# Editing a minibinder against a chitin-binding type-2 domain-containing protein

The target is a chitin-binding type-2 domain-containing protein from Neoheterodontei.

Target sequence: MTFLAVFAAATLLSLAHGETNCAALPDGHYSIGCKVYDVCTNHVLTTVECPINKVYNNVTKQCDYQNHVAPPCGLVRDCTHKADGSYVDLTLNCTSYYTCSHHVYFGHNFCTPGTVFDETLGTCVWPVDAKPPCGTKTP

Starting binder: MEELLKELKEIAKKVKKEFEGKGLSKEEAREIAKKALLELFEKNDQKEVIKALREIRKAFKDDEIFHILGSAFDTVVELEQAKRRRKQ

Predicted complex (target, then binder):
């Protein structure tokens, strides 16, 4: 499945034909993106923006830090089939990694700009020192 | 596209100057960026602005002003997409 241009539209398909019509909906919070969501109050629409560093969490129905939010808006990753250790996040072009312990997600961290995470070394390194695909180190 | 990228660079420069020079909070700086970006969408084709935003974002380094601008960019794109859906 194509990831870039299409996934934003796919994440909003729960509202067929696109708009939040508060006149026809129960009052509540409605997902429309990662940085904004709609609120119906007495059938009146208000669009709410998440603060900097937060994204909409569709489980809690409010903005939360990205480290606590599931994809696509957040940084939680699936550890259920992962041994203990730290794993590169290929969807962010190797510029971050997440940690699994006992098949549970424990956090997501970013590398210093210009470096990438190498799973063999277990740390962020310059691309010349990282194995493919994240780096250019030759065997 | 070159004219749009030039305008975006000027917005980034203005936001940086205001943030650093006036002691603004990150949220206040984001609001300045948001307002400037919304005006840009009013004057230009939505697809062209989104393309330009993606292009200039590649040039930013990972620092505090880049984070503020990135948050503003993402927010404005979603607001503009919501407007389009409501008109359909």
């Amino acid at each position: 499945m194509t990831f870039l241009a299409v996934f934003a539209a796919a994440t909003l398909l729960s509202l067929a034909h696109g708009e939040t019509n508060c006149a026809a909906l129960p009052d509540g919070h409605y997902s429309i993106g990662c940085k904004v969501y709609d609120v119906c109050t007495n059938h009146v629409l208000t669009t709410v923006e998440c603060p900097i560093n937060k994204v909409y969490n569709n489980v809690t129905k409010q903005c939360d830090y990205q480290n606590h939010v599931a994809p696509p808006c957040g940084l939680v990753r699936d550890c259920t089939h992962k041994a203990d250790g730290s794993y590169v996040d290929l969807t962010l072009n190797c510029t971050s990694y997440y940690t699994c312990s006992h098949h549970v997600y424990f956090g997501h961290n970013f590398c210093t700009p210009g470096t990438v995470f190498d799973e063999t070394l277990g740390t962020c390194v310059w691309p010349v020192d990282a194995k493919p695909p994240c780096g250019t180190k030759t065997p | 596209m070159e004219e749009l990228l030039k305008e975006l660079k000027e917005i980034a420069k203005k936001v940086k100057k205001e943030f650093e020079g006036k002691g603004l909070s990150k949220e206040e700086a984001r609001e300045i960026a948001k307002k400037a970006l919304l005006e840009l969408f009013e004057k230009n084709d939505q697809k062209e602005v989104i393309k330009a935003l993606r292009e200039i974002r590649k040039a930013f380094k990972d620092d505090e002003i880049f984070h503020i601008l990135g948050s503003a960019f993402d927010t404005v794109v979603e607001l503009e997409q919501a407007k389009r859906r409501r008109k359909q």

Every structure and binding effect here is a computed estimate, plausible but never measured.

## I68M and E78Q

Do I68M and E78Q raise predicted binding over the baseline, the best design so far and at present the starting one? They don't; they lower it sharply.

Both sit in the binder's fourth helix. I68 rests against target I52, while E78 hydrogen-bonds to the backbone of target C34, K35 and V36. Glutamine lacks the charge that suits backbone NH groups, which may matter, but the variant has no reliable pose to confirm this. The baseline stays.

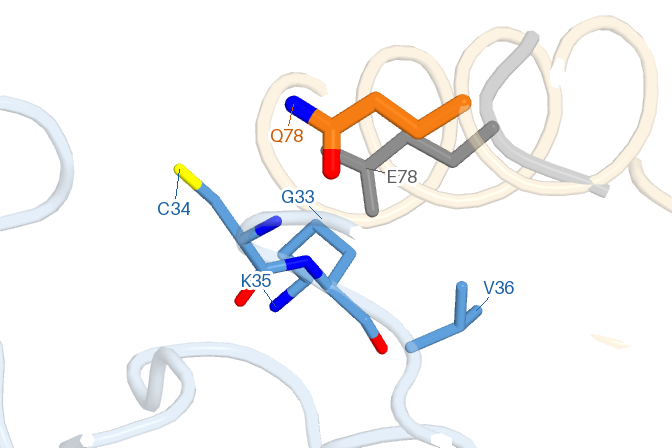
E78Q on the baseline's pose beside target G33 to V36, with the old side chain gray, the new one orange and target residues blue. Each close-up shows one of several predicted models, with close polar atoms joined by dashes; the text goes by what most predictions agree on, which may be fewer bonds.

## K34R and L79Y

Is predicted binding preserved, improved or reduced after K34R and L79Y? It is greatly reduced.

K34, in the binder's second helix, forms a salt bridge with target E49, and L79, in the fourth, lies against target V36. Arginine keeps the charge, so tyrosine's bulk is a plausible culprit, though the variant cannot be placed with confidence. Neither edit is kept.

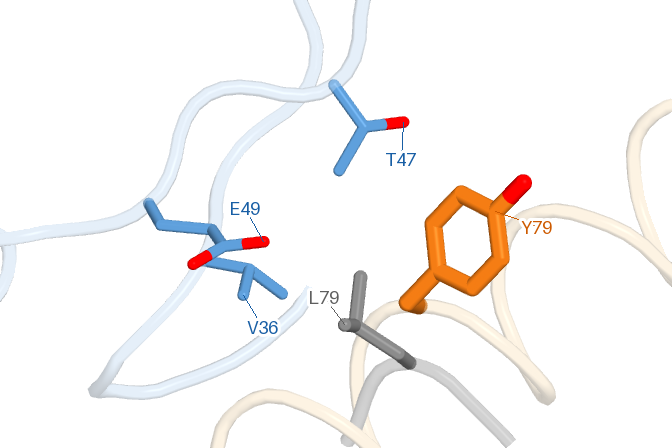
L79Y on the baseline's pose, with target V36, T47 and E49.

## K34E and E78Q

Would a variant with K34E and E78Q be preferred over the baseline? No, the baseline is predicted to bind far better.

K34E puts a negative charge where lysine pairs with target E49, and E78Q again neutralizes the side chain that holds the target's backbone. Either could explain why no convincing pose emerges, and both are dropped.

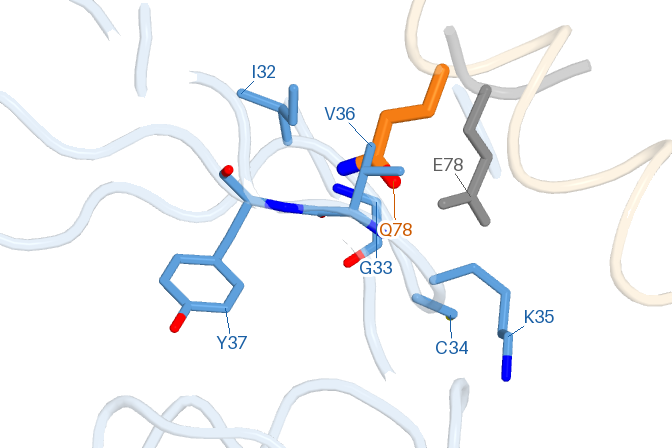
E78Q on the baseline's pose, with target I32 to Y37.

## E27Q and E78Y

Is the variant with E27Q and E78Y a stronger predicted binder than the baseline, or a weaker one? A much weaker one.

Binder E27, in the second helix, lies against target P51 and I52 and hydrogen-bonds to the I52 backbone. This variant thus removes the charge from both backbone-binding glutamates, and a tyrosine ring is unlikely to reproduce the bonds of E78. Its pose is uncertain, and the baseline stands.

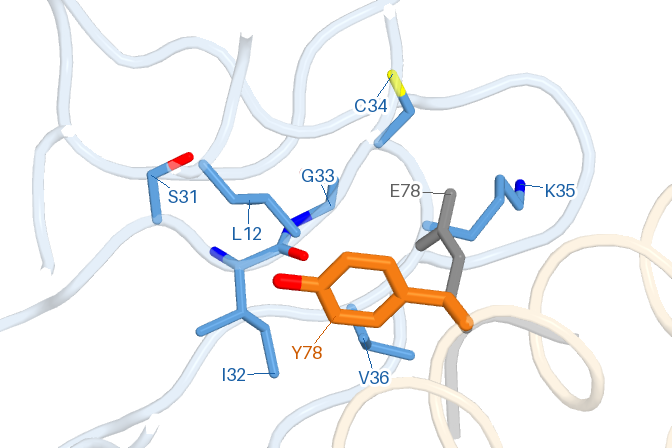
E78Y on the baseline's pose, with target L12 and S31 to V36.

## E27A and R86A

In which direction do E27A and R86A move predicted binding? Steeply downward.

R86, at the end of the binder's fourth helix, makes a salt bridge with target D38 and a hydrogen bond to target T47. Alanine can supply neither, nor the backbone bond of binder E27. Stripping both sites probably explains the lack of a dependable pose. The edits are discarded.

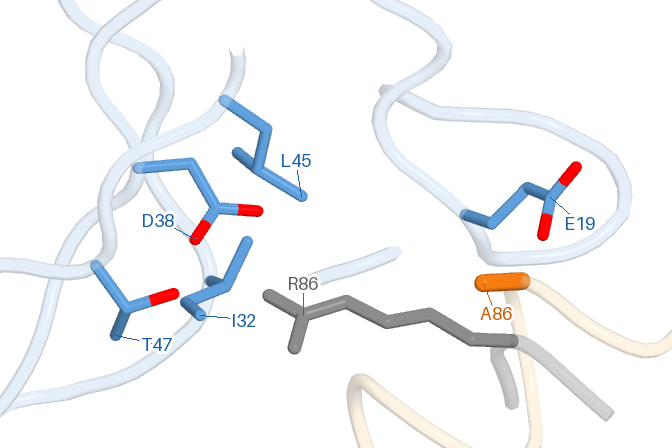
R86A on the baseline's pose, with target E19, I32, D38, L45 and T47.

## S71G and A82I

Do S71G and A82I raise predicted binding? No, they cut it severely.

In the binder's fourth helix, S71 touches target I52 and A82 only grazes target I32. Glycine removes a side chain and can loosen a helix, while isoleucine may crowd its neighbors. With no trustworthy pose these remain guesses, and the baseline is unchanged.

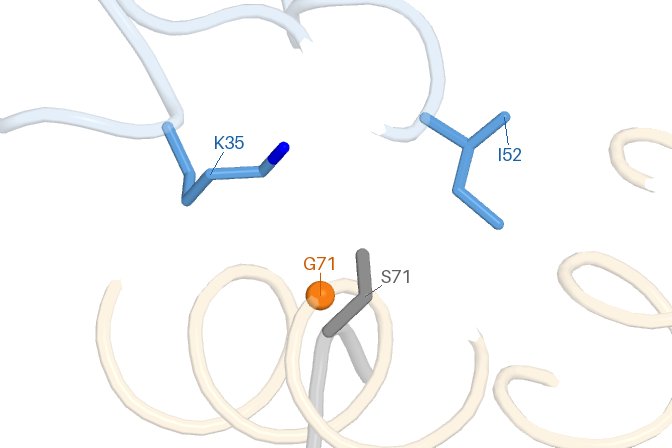
S71G, with target K35 and I52.

## D74E and R86E

Do D74E and R86E preserve, improve or reduce predicted binding? They reduce it.

In a shifted pose, the longer E74 on the binder's fourth helix settles against target K35, which D74 only brushes. Binder E86 lies by target G18 and E19, without the arginine's bonds to D38 and T47. Reversing the charge beside acidic residues likely outweighs the added packing. Neither edit carries forward.

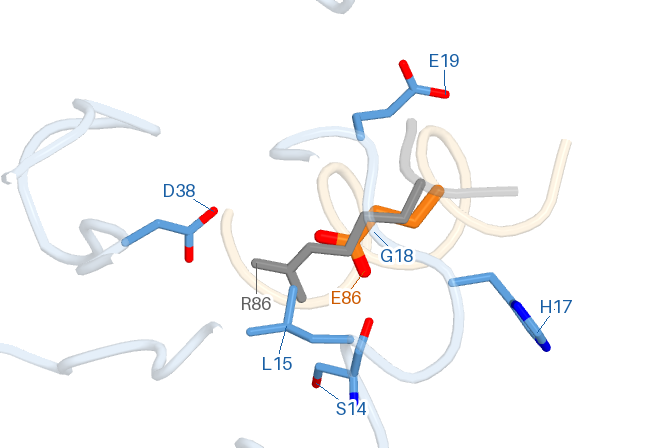
R86E, with the old binder laid onto the new pose near target G18, E19 and D38.

## E78L and R86N

Would the variant with E78L and R86N be preferred for engaging the target? No, the prediction heavily favors the baseline.

Leucine's side chain cannot hydrogen-bond to the target's backbone, and asparagine is short and uncharged where arginine reaches target D38. Those presumed losses fit the absence of a reliable pose. The baseline remains.

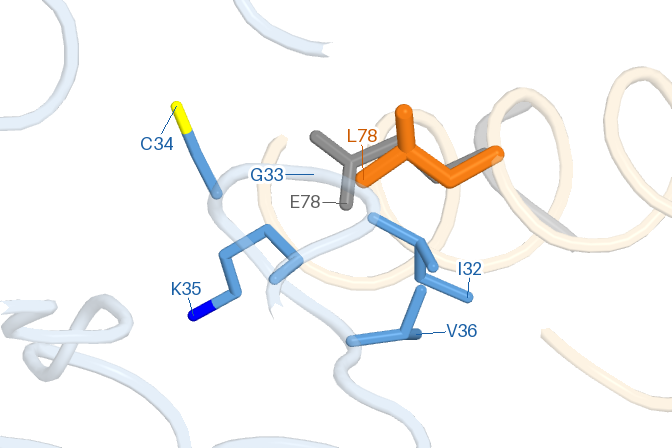
E78L on the baseline's pose, with target I32 to V36.

## E27Q and R86K

Do E27Q and R86K make a stronger predicted binder or a weaker one? A far weaker one.

Both edits look conservative, yet no credible pose results. Glutamine loses the charge facing the target's I52 backbone, and lysine lacks the broad hydrogen-bonding group with which arginine spans target D38 and T47. Either difference could matter, and both edits are set aside.

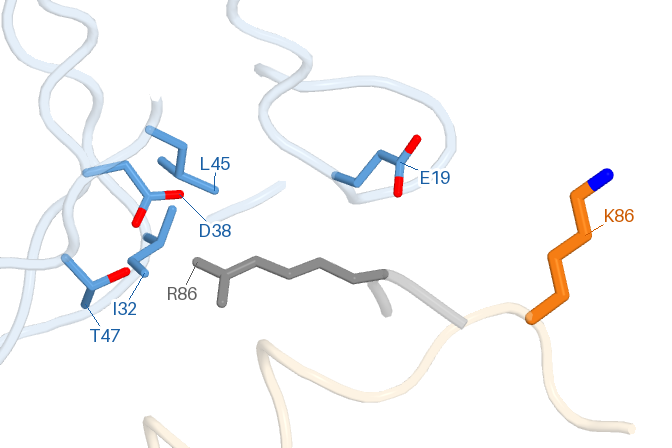
R86K on the baseline's pose, with target E19, I32, D38, L45 and T47.

## R30M and K34Q

Which way does predicted binding go with R30M and K34Q? Down, by a wide margin.

Binder R30 and K34, a helical turn apart, both form salt bridges with target E49. Neutral replacements would leave that glutamate without these partners and still near the binder's negative E31. This may be why the variant finds no clear pose. The baseline holds.

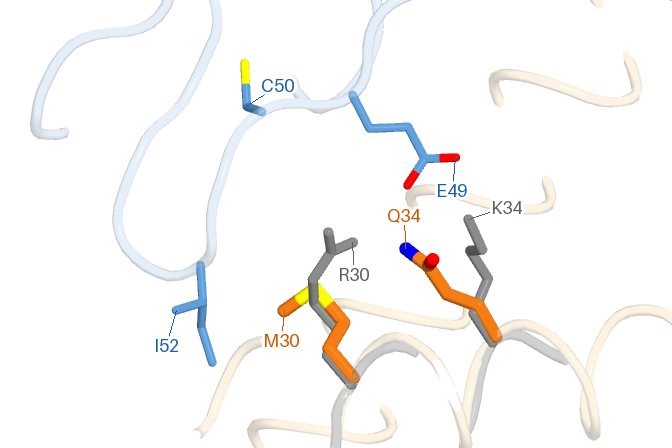
R30M and K34Q on the baseline's pose, with target E49, C50 and I52.

## R54G and R85N

Do R54G and R85N raise predicted binding? They do.

R54, in the binder's third helix, has no lasting target contact, and R85, in the fourth, only skims target G18, E19 and I32. In the shifted pose, N85 hydrogen-bonds to target Y97 and T123 and lies against C124. G54 sits close to target S101, H102 and F106, while the backbones of binder I50 and K51 bond to S101 and H102.

Smaller side chains may let the binder settle onto this additional surface, although binder R86 loses its bond to target T47. Neither edit can be credited alone, and the pair enters the baseline.

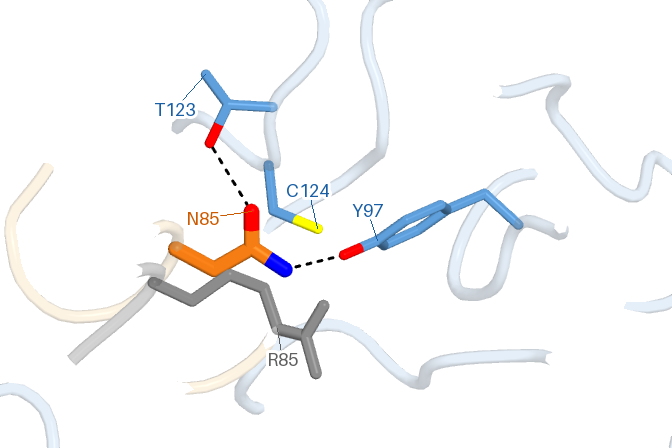
R85N, with the old binder laid onto the new pose beside target Y97, T123 and C124.

## G54K and Q81N

After G54K and Q81N, is predicted binding preserved, improved or reduced? Reduced.

Binder K54 gains contacts with target H102 and V104, but the backbone bonds from binder I50 and K51 disappear, perhaps because lysine props the surfaces apart. In the fourth helix, the shorter N81 bonds to target T99 and N109 but gives up glutamine's packing on Y97. The baseline keeps G54 and Q81.

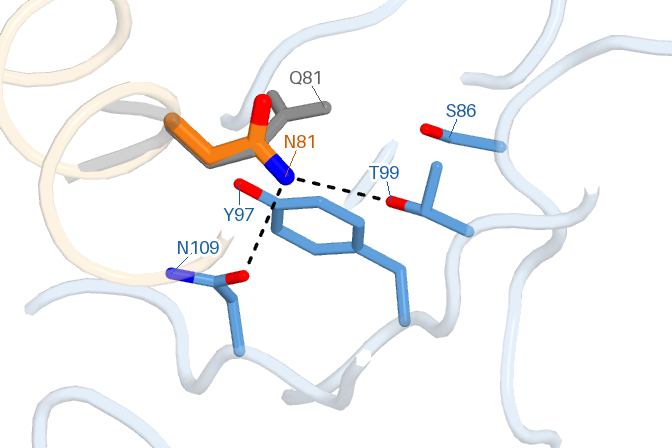
Q81N, with target S86, Y97, T99 and N109.

## G54N and E55H

Would the variant with G54N and E55H be preferred? No, the baseline is expected to bind better.

Binder E55 rests on target H102, but neither new residue holds a contact. The pose moves, and the backbone bonds to target S101 and H102 vanish again. This fits the idea that position 54 needs to stay tiny, though H55 may share the blame. Both edits are dropped.

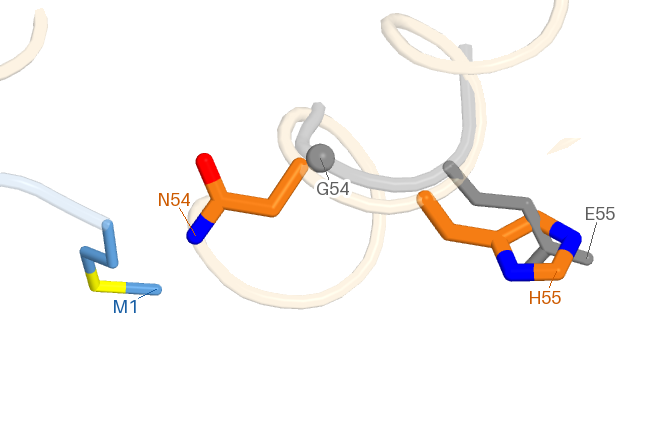
G54N and E55H, with the old binder laid onto the new pose and target M1 drawn.

## K26Y and E27R

Is the variant with K26Y and E27R a stronger or weaker predicted binder? A weaker one.

In the binder's second helix, Y26 leans on target I52, which K26 now hardly reaches. R27, however, loses the glutamate's packing on target P51 and I52 and its backbone bond. The aromatic contact apparently does not compensate, so the baseline stays.

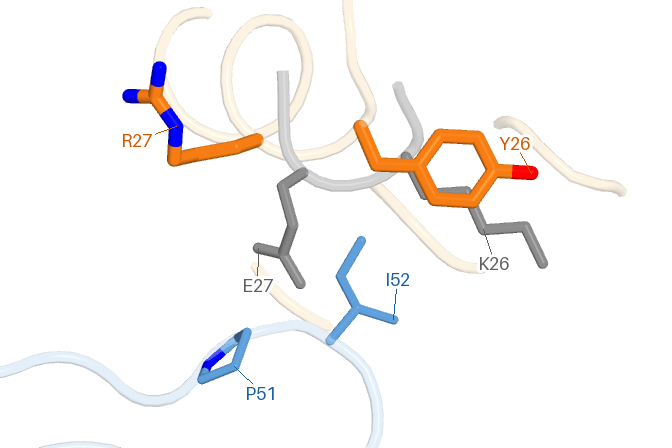
E27R and K26Y, with target P51 and I52.

## I50M and S71D

In which direction do I50M and S71D shift predicted binding? Upward.

Binder M50 keeps the backbone bond to target S101 and adds packing on F106. Binder D71 still touches target I52, and now forms a salt bridge with K35 and a hydrogen bond to the N53 backbone. A short acid seems well suited between a lysine and a backbone group. Binder H67 also bonds to target N53, while E78 loses its bond to V36. Both edits join the baseline, their separate shares unknown.

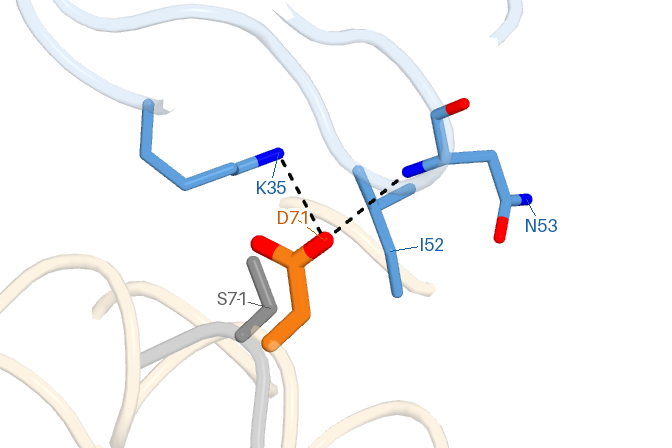
S71D, with target K35, I52 and N53.

## M50I and D74L

Do M50I and D74L raise predicted binding? They do.

Restoring isoleucine at binder position 50 keeps the bond to target S101 but gives up methionine's contact with F106. Binder L74 packs against target Y105 and F106, which aspartate merely grazes. A nonpolar side chain against these aromatic rings is the likelier source of the gain, though it is not tested alone. Binder R86 also gains bonds to target G18 and T20. Both edits carry forward.

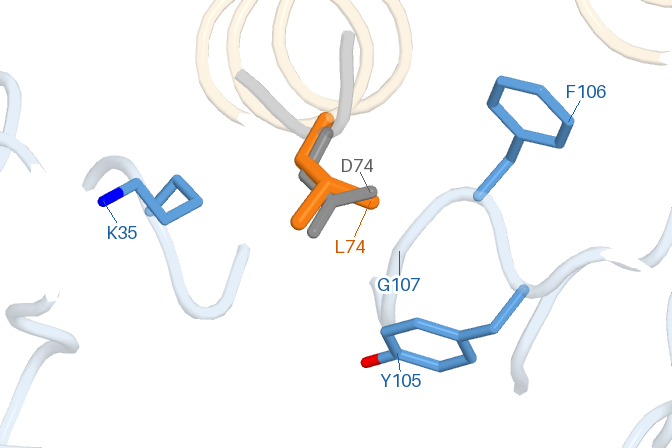
D74L, with target K35, Y105, F106 and G107.

## D71T and E78S

Do D71T and E78S leave predicted binding preserved, improved or reduced? Greatly reduced.

Binder T71 still touches target I52 but loses the links to K35 and N53. Binder S78 contacts target V36 and N109, without the glutamate's bonds to the backbone of C34, K35 and H108. The pose shifts, plausibly because both acidic anchors are gone, and the baseline is retained.

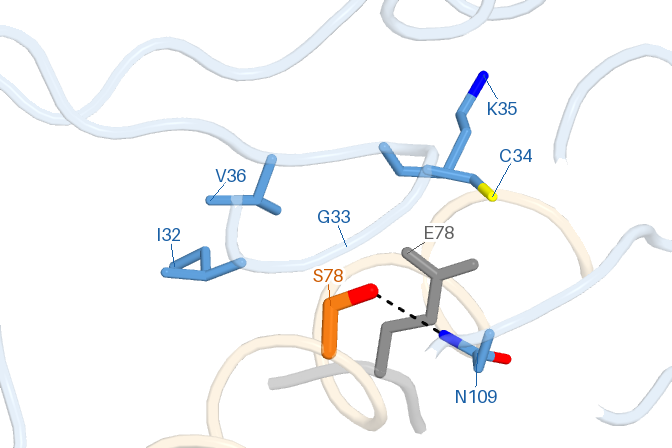
E78S, with the old binder laid onto the new pose near target I32 to V36 and N109.

## The best design and what the target wants

The best design carries R54G, S71D, D74L and R85N. It has a confidently modelled interface and is predicted to bind far better than the start.

Its sequence: MEELLKELKEIAKKVKKEFEGKGLSKEEAREIAKKALLELFEKNDQKEVIKALGEIRKAFKDDEIFHILGDAFLTVVELEQAKRNRKQ

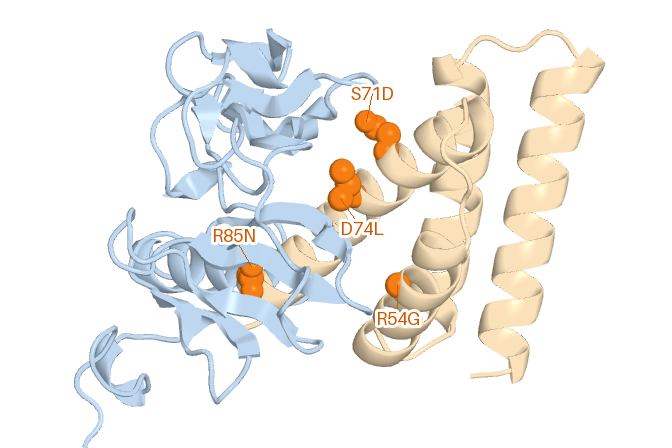
The final complex, with the target pale blue, the binder pale orange and side chains that differ from the start as orange spheres.

Because the edits come in pairs, each position's role is an inference. The predictions favor acidic binder side chains that reach the target's backbone: E78 at C34, K35 and H108, E27 at I52, and D71 at N53, with its salt bridge to K35. They also favor keeping binder R30 and K34 near target E49 and C50, and R86 at target D38.

Against target Y105 and F106, they favor nonpolar packing from binder L74, with L53, F73 and V77 also on F106. Glycine at binder position 54 appears to leave room for backbone bonds to target S101 and H102, while binder Q81 and N85 offer neutral hydrogen bonds to target Y97.

The predictions disfavor enlarging binder position 54, removing the positive charges facing target E49, and replacing binder E27, E78 or R86, even with chemically similar residues.